Student: The target is a putative cellulose synthase (UDP-forming) chromatin regulator, PHD family, from Trifolieae: MAALSAPLCRICFKDVGKTVDGEPFIACSVCVYPVCRLCYEDEREDGKQSCPQCNTRYKRHKGRQSL

The starting nanobody, numbered sequentially, is: QVQLVESGGGLVQAGASLRLSCAASGSISDDSYGIMGWYRQAPGKQRELVAAINLGKGITNYADSVKGRFTISRDRAKNMVYLQMNSLKPEDTAVYYCNFEWPGGGTLENSWGQGTQVTVSS

Folding the sequences together gives this model.
Amino acid sequence: MAALSAPLCRICFKDVGKTVDGEPFIACSVCVYPVCRLCYEDEREDGKQSCPQCNTRYKRHKGRQSL
Amino acid sequence: QVQLVESGGGLVQAGASLRLSCAASGSISDDSYGIMGWYRQAPGKQRELVAAINLGKGITNYADSVKGRFTISRDRAKNMVYLQMNSLKPEDTAVYYCNFEWPGGGTLENSWGQGTQVTVSS
């Protein structure tokens, strides 16, 4: 039985969104913990700067979120 | 491991209110990214999200069908999560489950309660 759906941000519950290539935005490429771009940027500026699931440090993400 | 126990279910008439409680016990070292949620399952339907709260930021999410009627809240000191259900309708009839989702050890972990029955008669 699934809990939250995979594309929901685990911080704010909004859809994680897509890159300009139509792929889901991925803040952590190691474990793919779902975080939208806005919450990812908040974590990089005011937060832990690492993935909550695997503790890998966030790097600048090349993709852009599209609507 | 976190154990969850729901309480507060019952049989009520349409328009009534109920408050569900979820007591969490066990080892929680850091719940800053934990999510507590209420899910429900009616006969013949899939389990669906009702409400969730991010424990670190306090941000909440609700299914459209319950917005304005249900409120999720947390008492951090008592390790409790509540679902206040107002203006209950027969279509709210279901088993309600508490869930704790938590990022640890490289994966999302989930714990589920046993469920509590809510029945709303017309």

All structures and binding effects here are computed, not measured. What happens with N99Y and L108Y?

Tutor: In the binder's CDR3, N99 grazes target A3, while L108 packs against target Y33 and makes a backbone hydrogen bond to Q53. Predicted affinity falls. The mutant has no reliable pose, so crowding by the tyrosines is only a guess.

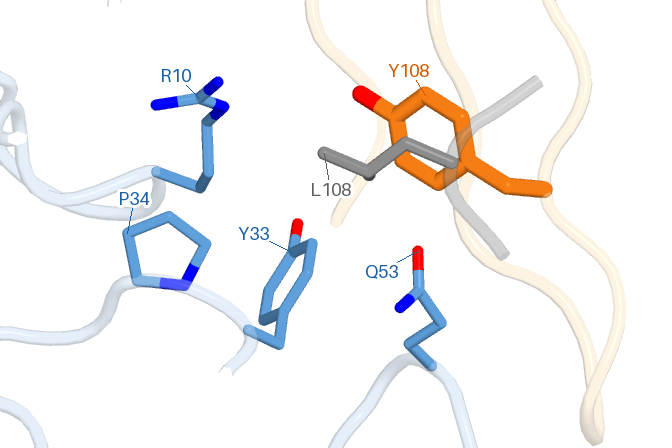
L108Y near target R10, Y33, P34 and Q53, with the old side chain gray, the new one orange and target residues blue. These views use one predicted model apiece and draw its polar contacts as dashes; the text goes by what most predictions agree on, which may be fewer bonds.

Student: What about I53T and N54V in CDR2?

Tutor: I53 brushes target F13; N54 lies against it and hydrogen-bonds to the target's R10 backbone. The calculation disfavors the pair and gives no trustworthy placement. Valine's side chain cannot make that hydrogen bond, which may contribute.

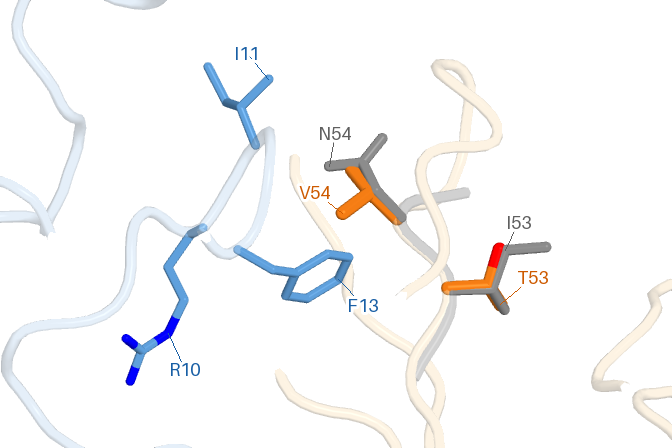
N54V and I53T, overlaid on the earlier pose, near target R10, I11 and F13.

Student: And N61H, G106I and L108E?

Tutor: N61 in CDR2 rests on target F13. G106 and L108 hydrogen-bond through their backbones to target Q53, and L108 also meets target Y33. This is a predicted loss, with an uncertain pose. Isoleucine could strain a glycine turn, and glutamate replaces nonpolar packing with charge.

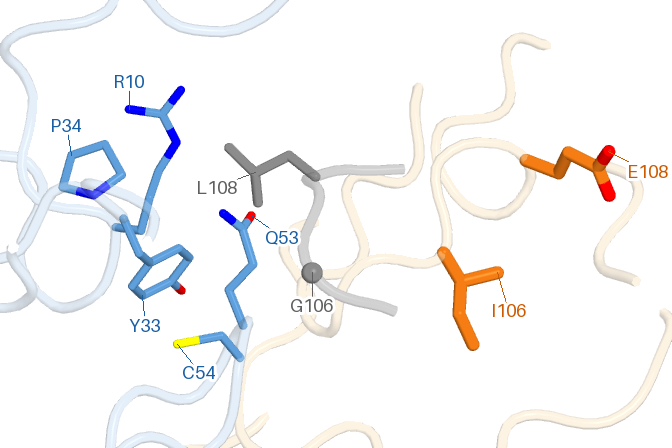
L108E and G106I, overlaid on the earlier pose, near target Y33 and Q53.

Student: How does CDR3 take P103W with G105Q?

Tutor: P103 nestles against target Y33, P52 and Q53, and G105 skims Q53. Predicted affinity is lower, and no clear binding mode emerges. Proline's compact, rigid ring may suit this spot better than tryptophan.

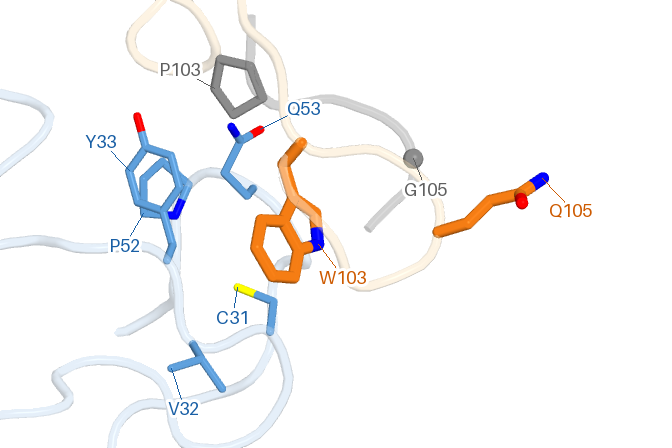
P103W and G105Q near target Y33, P52 and Q53.

Student: What do S32T and G34N do in CDR1?

Tutor: Neither old residue touches the target consistently. Predicted affinity rises, and this mutant becomes the running best. T32 packs against target I11, plausibly through its added methyl group, while N34 has no lasting contact. Binder Y33 also gains target Y33, and L108 gains target P34. Neither edit can take the credit alone.

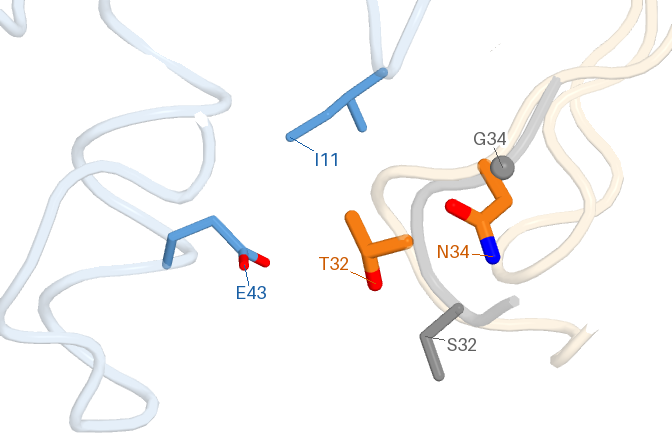
S32T and G34N near target I11 and E43, with the old binder overlaid on the new pose.

Student: From there, what about N54L and T107L?

Tutor: N54 bonds to the target's R10 backbone beside F13; T107 in CDR3 hardly reaches target Q53. The predicted loss is large, and the pose is unresolved. Like valine, leucine removes the amide at 54, so that polar group may matter.

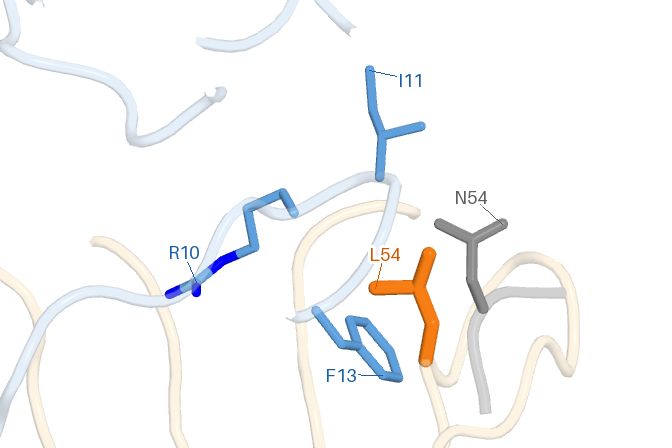
N54L near target R10, I11 and F13.

Student: What if we combine T32S, P103Y and G104S?

Tutor: T32 leans on target I11, P103 sits against target Y33, P52 and Q53, and G104 grazes Q53. Predicted affinity falls sharply, without a dependable pose. Another aromatic replaces the proline and may fit poorly, though the other edits could contribute.

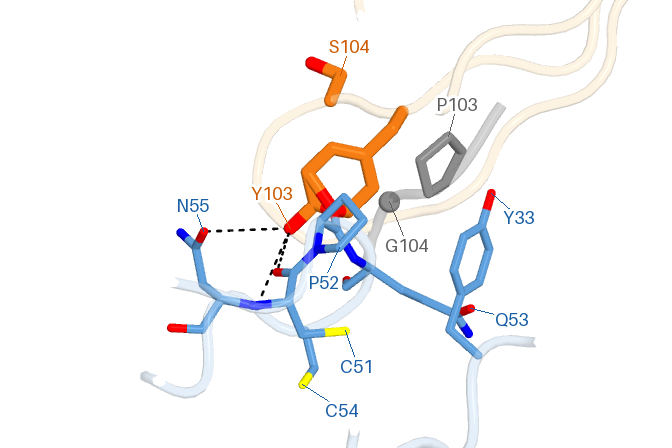
P103Y and G104S near target Y33, P52 and Q53.

Student: And T32Q, T60Y and T107N?

Tutor: Besides T32's contact with target I11, there are only faint touches: T60 in CDR2 with target F13, and T107 with Q53. The calculation strongly disfavors this mutant. Q32 hydrogen-bonds to target E43 but leaves I11, and binder Y33 loses target Y33. Y60 and N107 stay marginal. The new bond apparently fails to make up for lost packing.

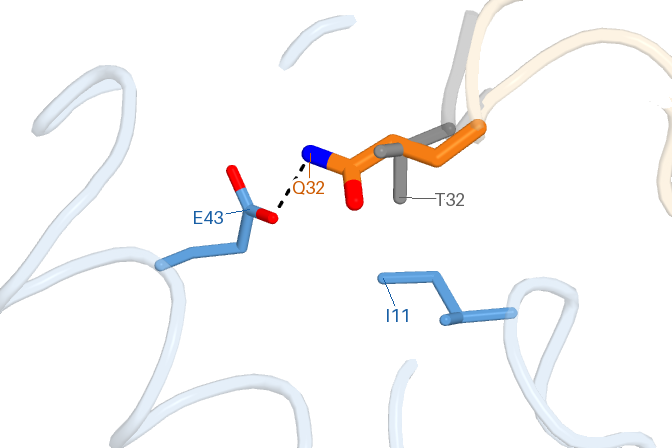
T32Q near target I11 and E43.

Student: How does T32S fare with L108F?

Tutor: T32 packs against target I11; L108 meets target Y33 and P34 and bonds to Q53. Predicted affinity is lower. F108 keeps those contacts and adds target R10, but S32 makes only glancing ones. Binder Y33 and N54 gain I11, and K57 forms a salt bridge with target E43. However, G106 loses its Q53 bonds and framework W112 leaves target A3, which may outweigh the gains.

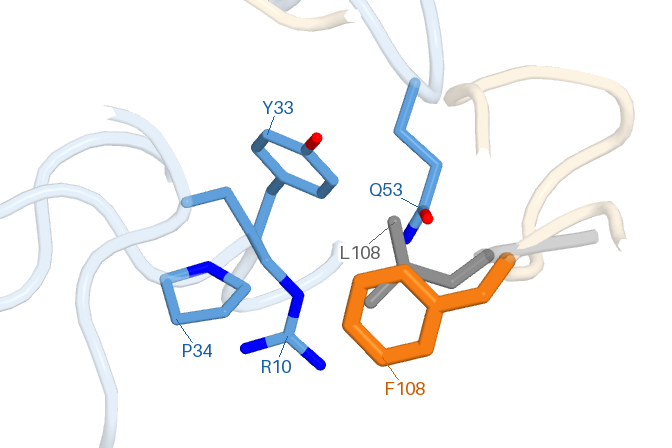
L108F near target R10, Y33, P34 and Q53.

Student: What about E101W and G105S?

Tutor: E101 in CDR3 lies along target R10 and forms a salt bridge with it; G105 brushes Q53. A large predicted loss follows, with no credible placement. Tryptophan cannot balance arginine's positive charge, a likely cost.

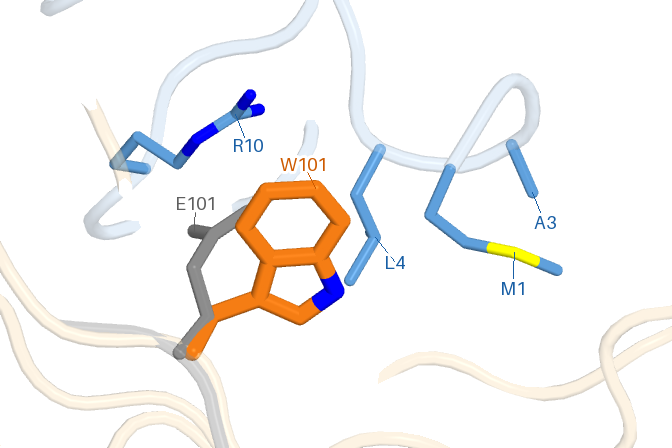
E101W near target L4 and R10.

Student: And N54L with L108W?

Tutor: N54 bonds to target R10 beside F13, while L108 touches target Y33, P34 and Q53. Predicted affinity is much lower, and the pose is in doubt. The missing amide could again be responsible, as could tryptophan's bulk.

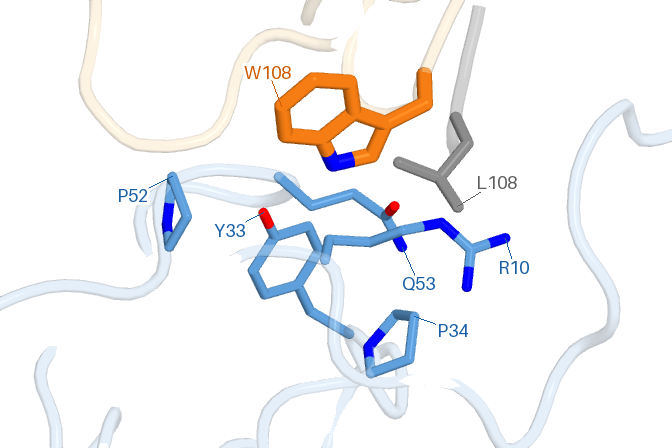
L108W, overlaid on the earlier pose, near target Y33, P34 and Q53.

Student: What comes of Y33Q, E101D and T107R?

Tutor: Binder Y33 packs against target Y33, E43 and P52 and hydrogen-bonds to E43. E101 pairs with target R10, and T107 skims Q53. This is a predicted gain, and the new running best. Q33 keeps P52, D101 keeps the salt bridge, and both add backbone hydrogen bonds to R10. R107 stays peripheral. T32 now bonds to target E43 and K48, although I35 and L49 leave target L4, and I59 leaves F13. Smaller residues at 33 and 101 may let this polar network form.

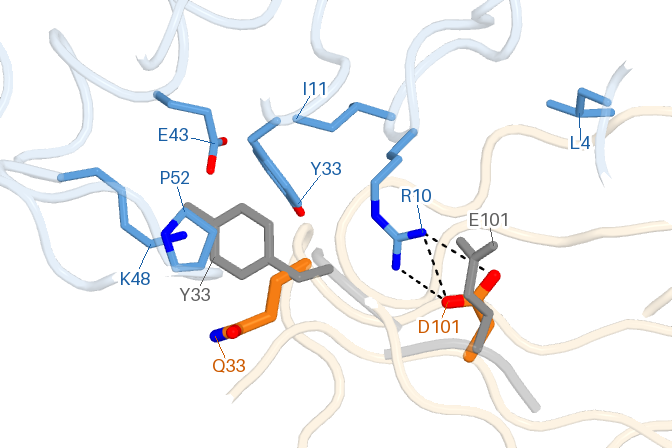
Y33Q and E101D near target R10, E43, K48 and P52.

Student: What about R107Y and E109R?

Tutor: R107 scarcely touches target Q53, and E109, also in CDR3, has no steady partner. Predicted affinity is essentially unchanged, so the running best stays. The replacements are equally detached, which probably explains the tolerance.

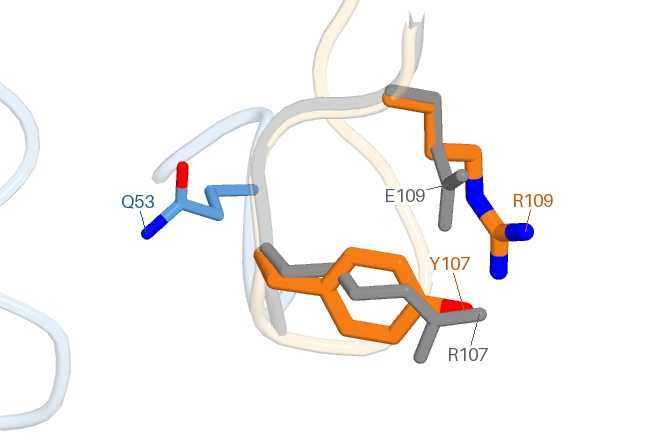
R107Y and E109R, with target Q53.

Student: And I59V with D101Y?

Tutor: I59 in CDR2 rests on target C12, and D101 holds target R10 by a salt bridge and a backbone bond. Predicted affinity falls steeply. V59 keeps C12 and adds F13, but Y101 only grazes R10. Q33 loses its R10 bond too, and L108 leaves target Y33. As with E101W, removing the acid seems the likelier cause.

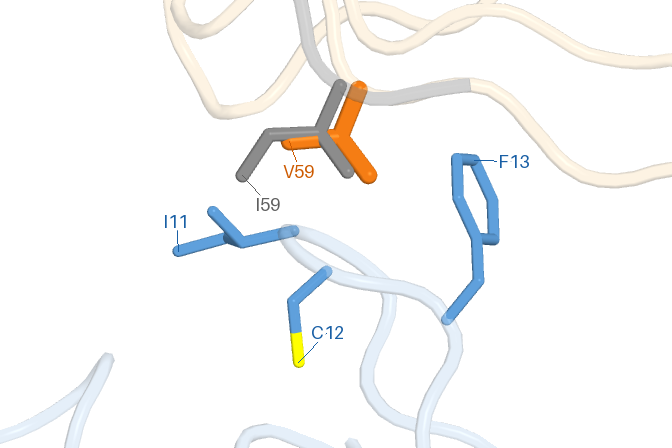
I59V near target I11, C12 and F13.

Student: How do K57A and G104N fare?

Tutor: K57 in CDR2 lies against target I11, and G104 lightly touches target P52 and Q53. The pair is heavily disfavored by the calculation, and no firm pose results. Alanine may be too short to reach I11, or the loop may need glycine's flexibility.

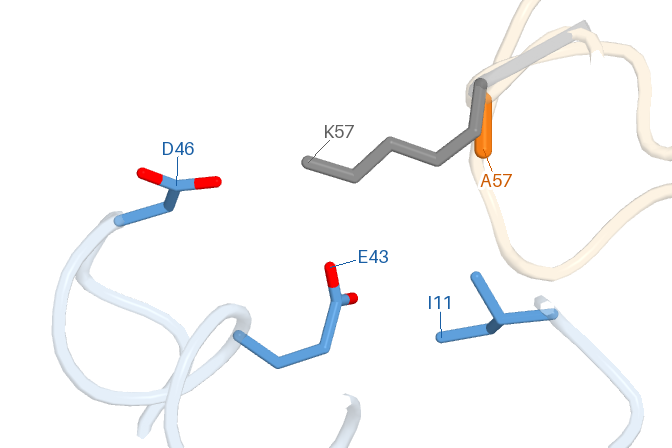
K57A, overlaid on the earlier pose, near target I11, E43 and D46.

Student: What about Q33Y, D101E and R107S?

Tutor: Q33 bonds to target R10 and touches P52, D101 grips R10, and R107 brushes Q53. Predicted affinity is lower. Binder Y33 regains its old contacts and adds target K48, E101 keeps the salt bridge, S107 stays marginal, and L108 regains P34. But both backbone bonds from 33 and 101 to R10 vanish, as do T32's bonds to E43 and K48 and N54's contact with I11. Since 107 seems tolerant, this points to Q33 and D101, without separating them.

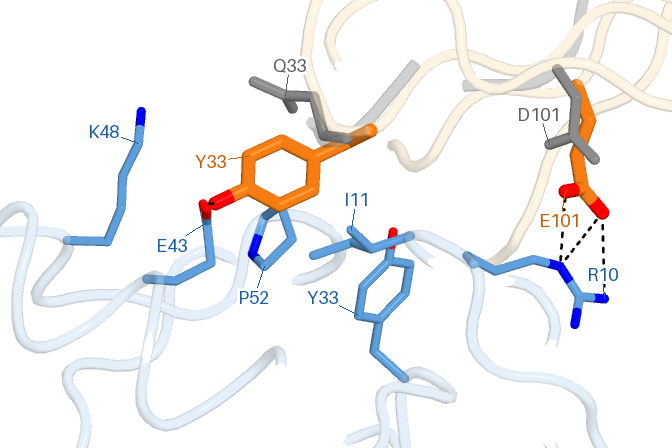
Q33Y and D101E near target R10, E43, K48 and P52.

Student: Which design is best overall, and what does this target want?

Tutor: The best carries S32T, Y33Q, G34N, E101D and T107R. Its predicted affinity is far above the start's, with moderate confidence in the interface: QVQLVESGGGLVQAGASLRLSCAASGSISDDTQNIMGWYRQAPGKQRELVAAINLGKGITNYADSVKGRFTISRDRAKNMVYLQMNSLKPEDTAVYYCNFDWPGGGRLENSWGQGTQVTVSS

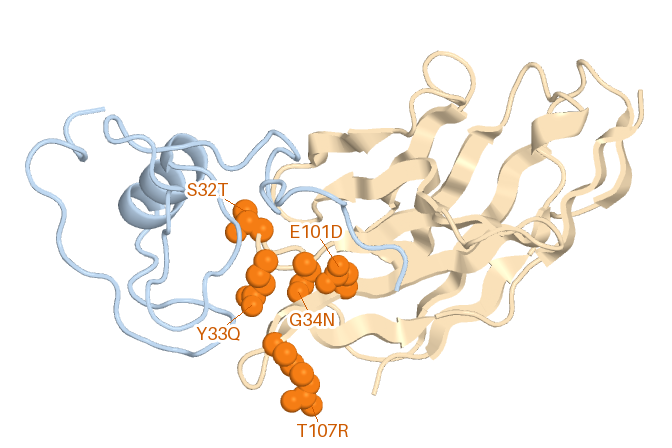
The final complex, with the target pale blue, the binder pale orange and changed side chains as orange spheres.

The predictions favor surrounding target R10 with an acid at binder 101 and hydrogen bonds from 33 and 54, best supplied here by D101, Q33 and N54. They favor threonine at 32, which packs against target I11 while bonding to E43 and K48. Binder I35, A52, K57, I59 and N61 cover the target's stretch from I11 to F13.

Against target Y33, P52 and Q53, they favor compact P103, leucine at 108 and the glycines between, with G105 and G106 bonding backbone to backbone with Q53. Positions 107 and 109 appear permissive. The calculation disfavors mutants with aromatics at 101, 103 or 108, nonpolar residues at 54, or replacements for those glycines, although each such edit comes paired with others.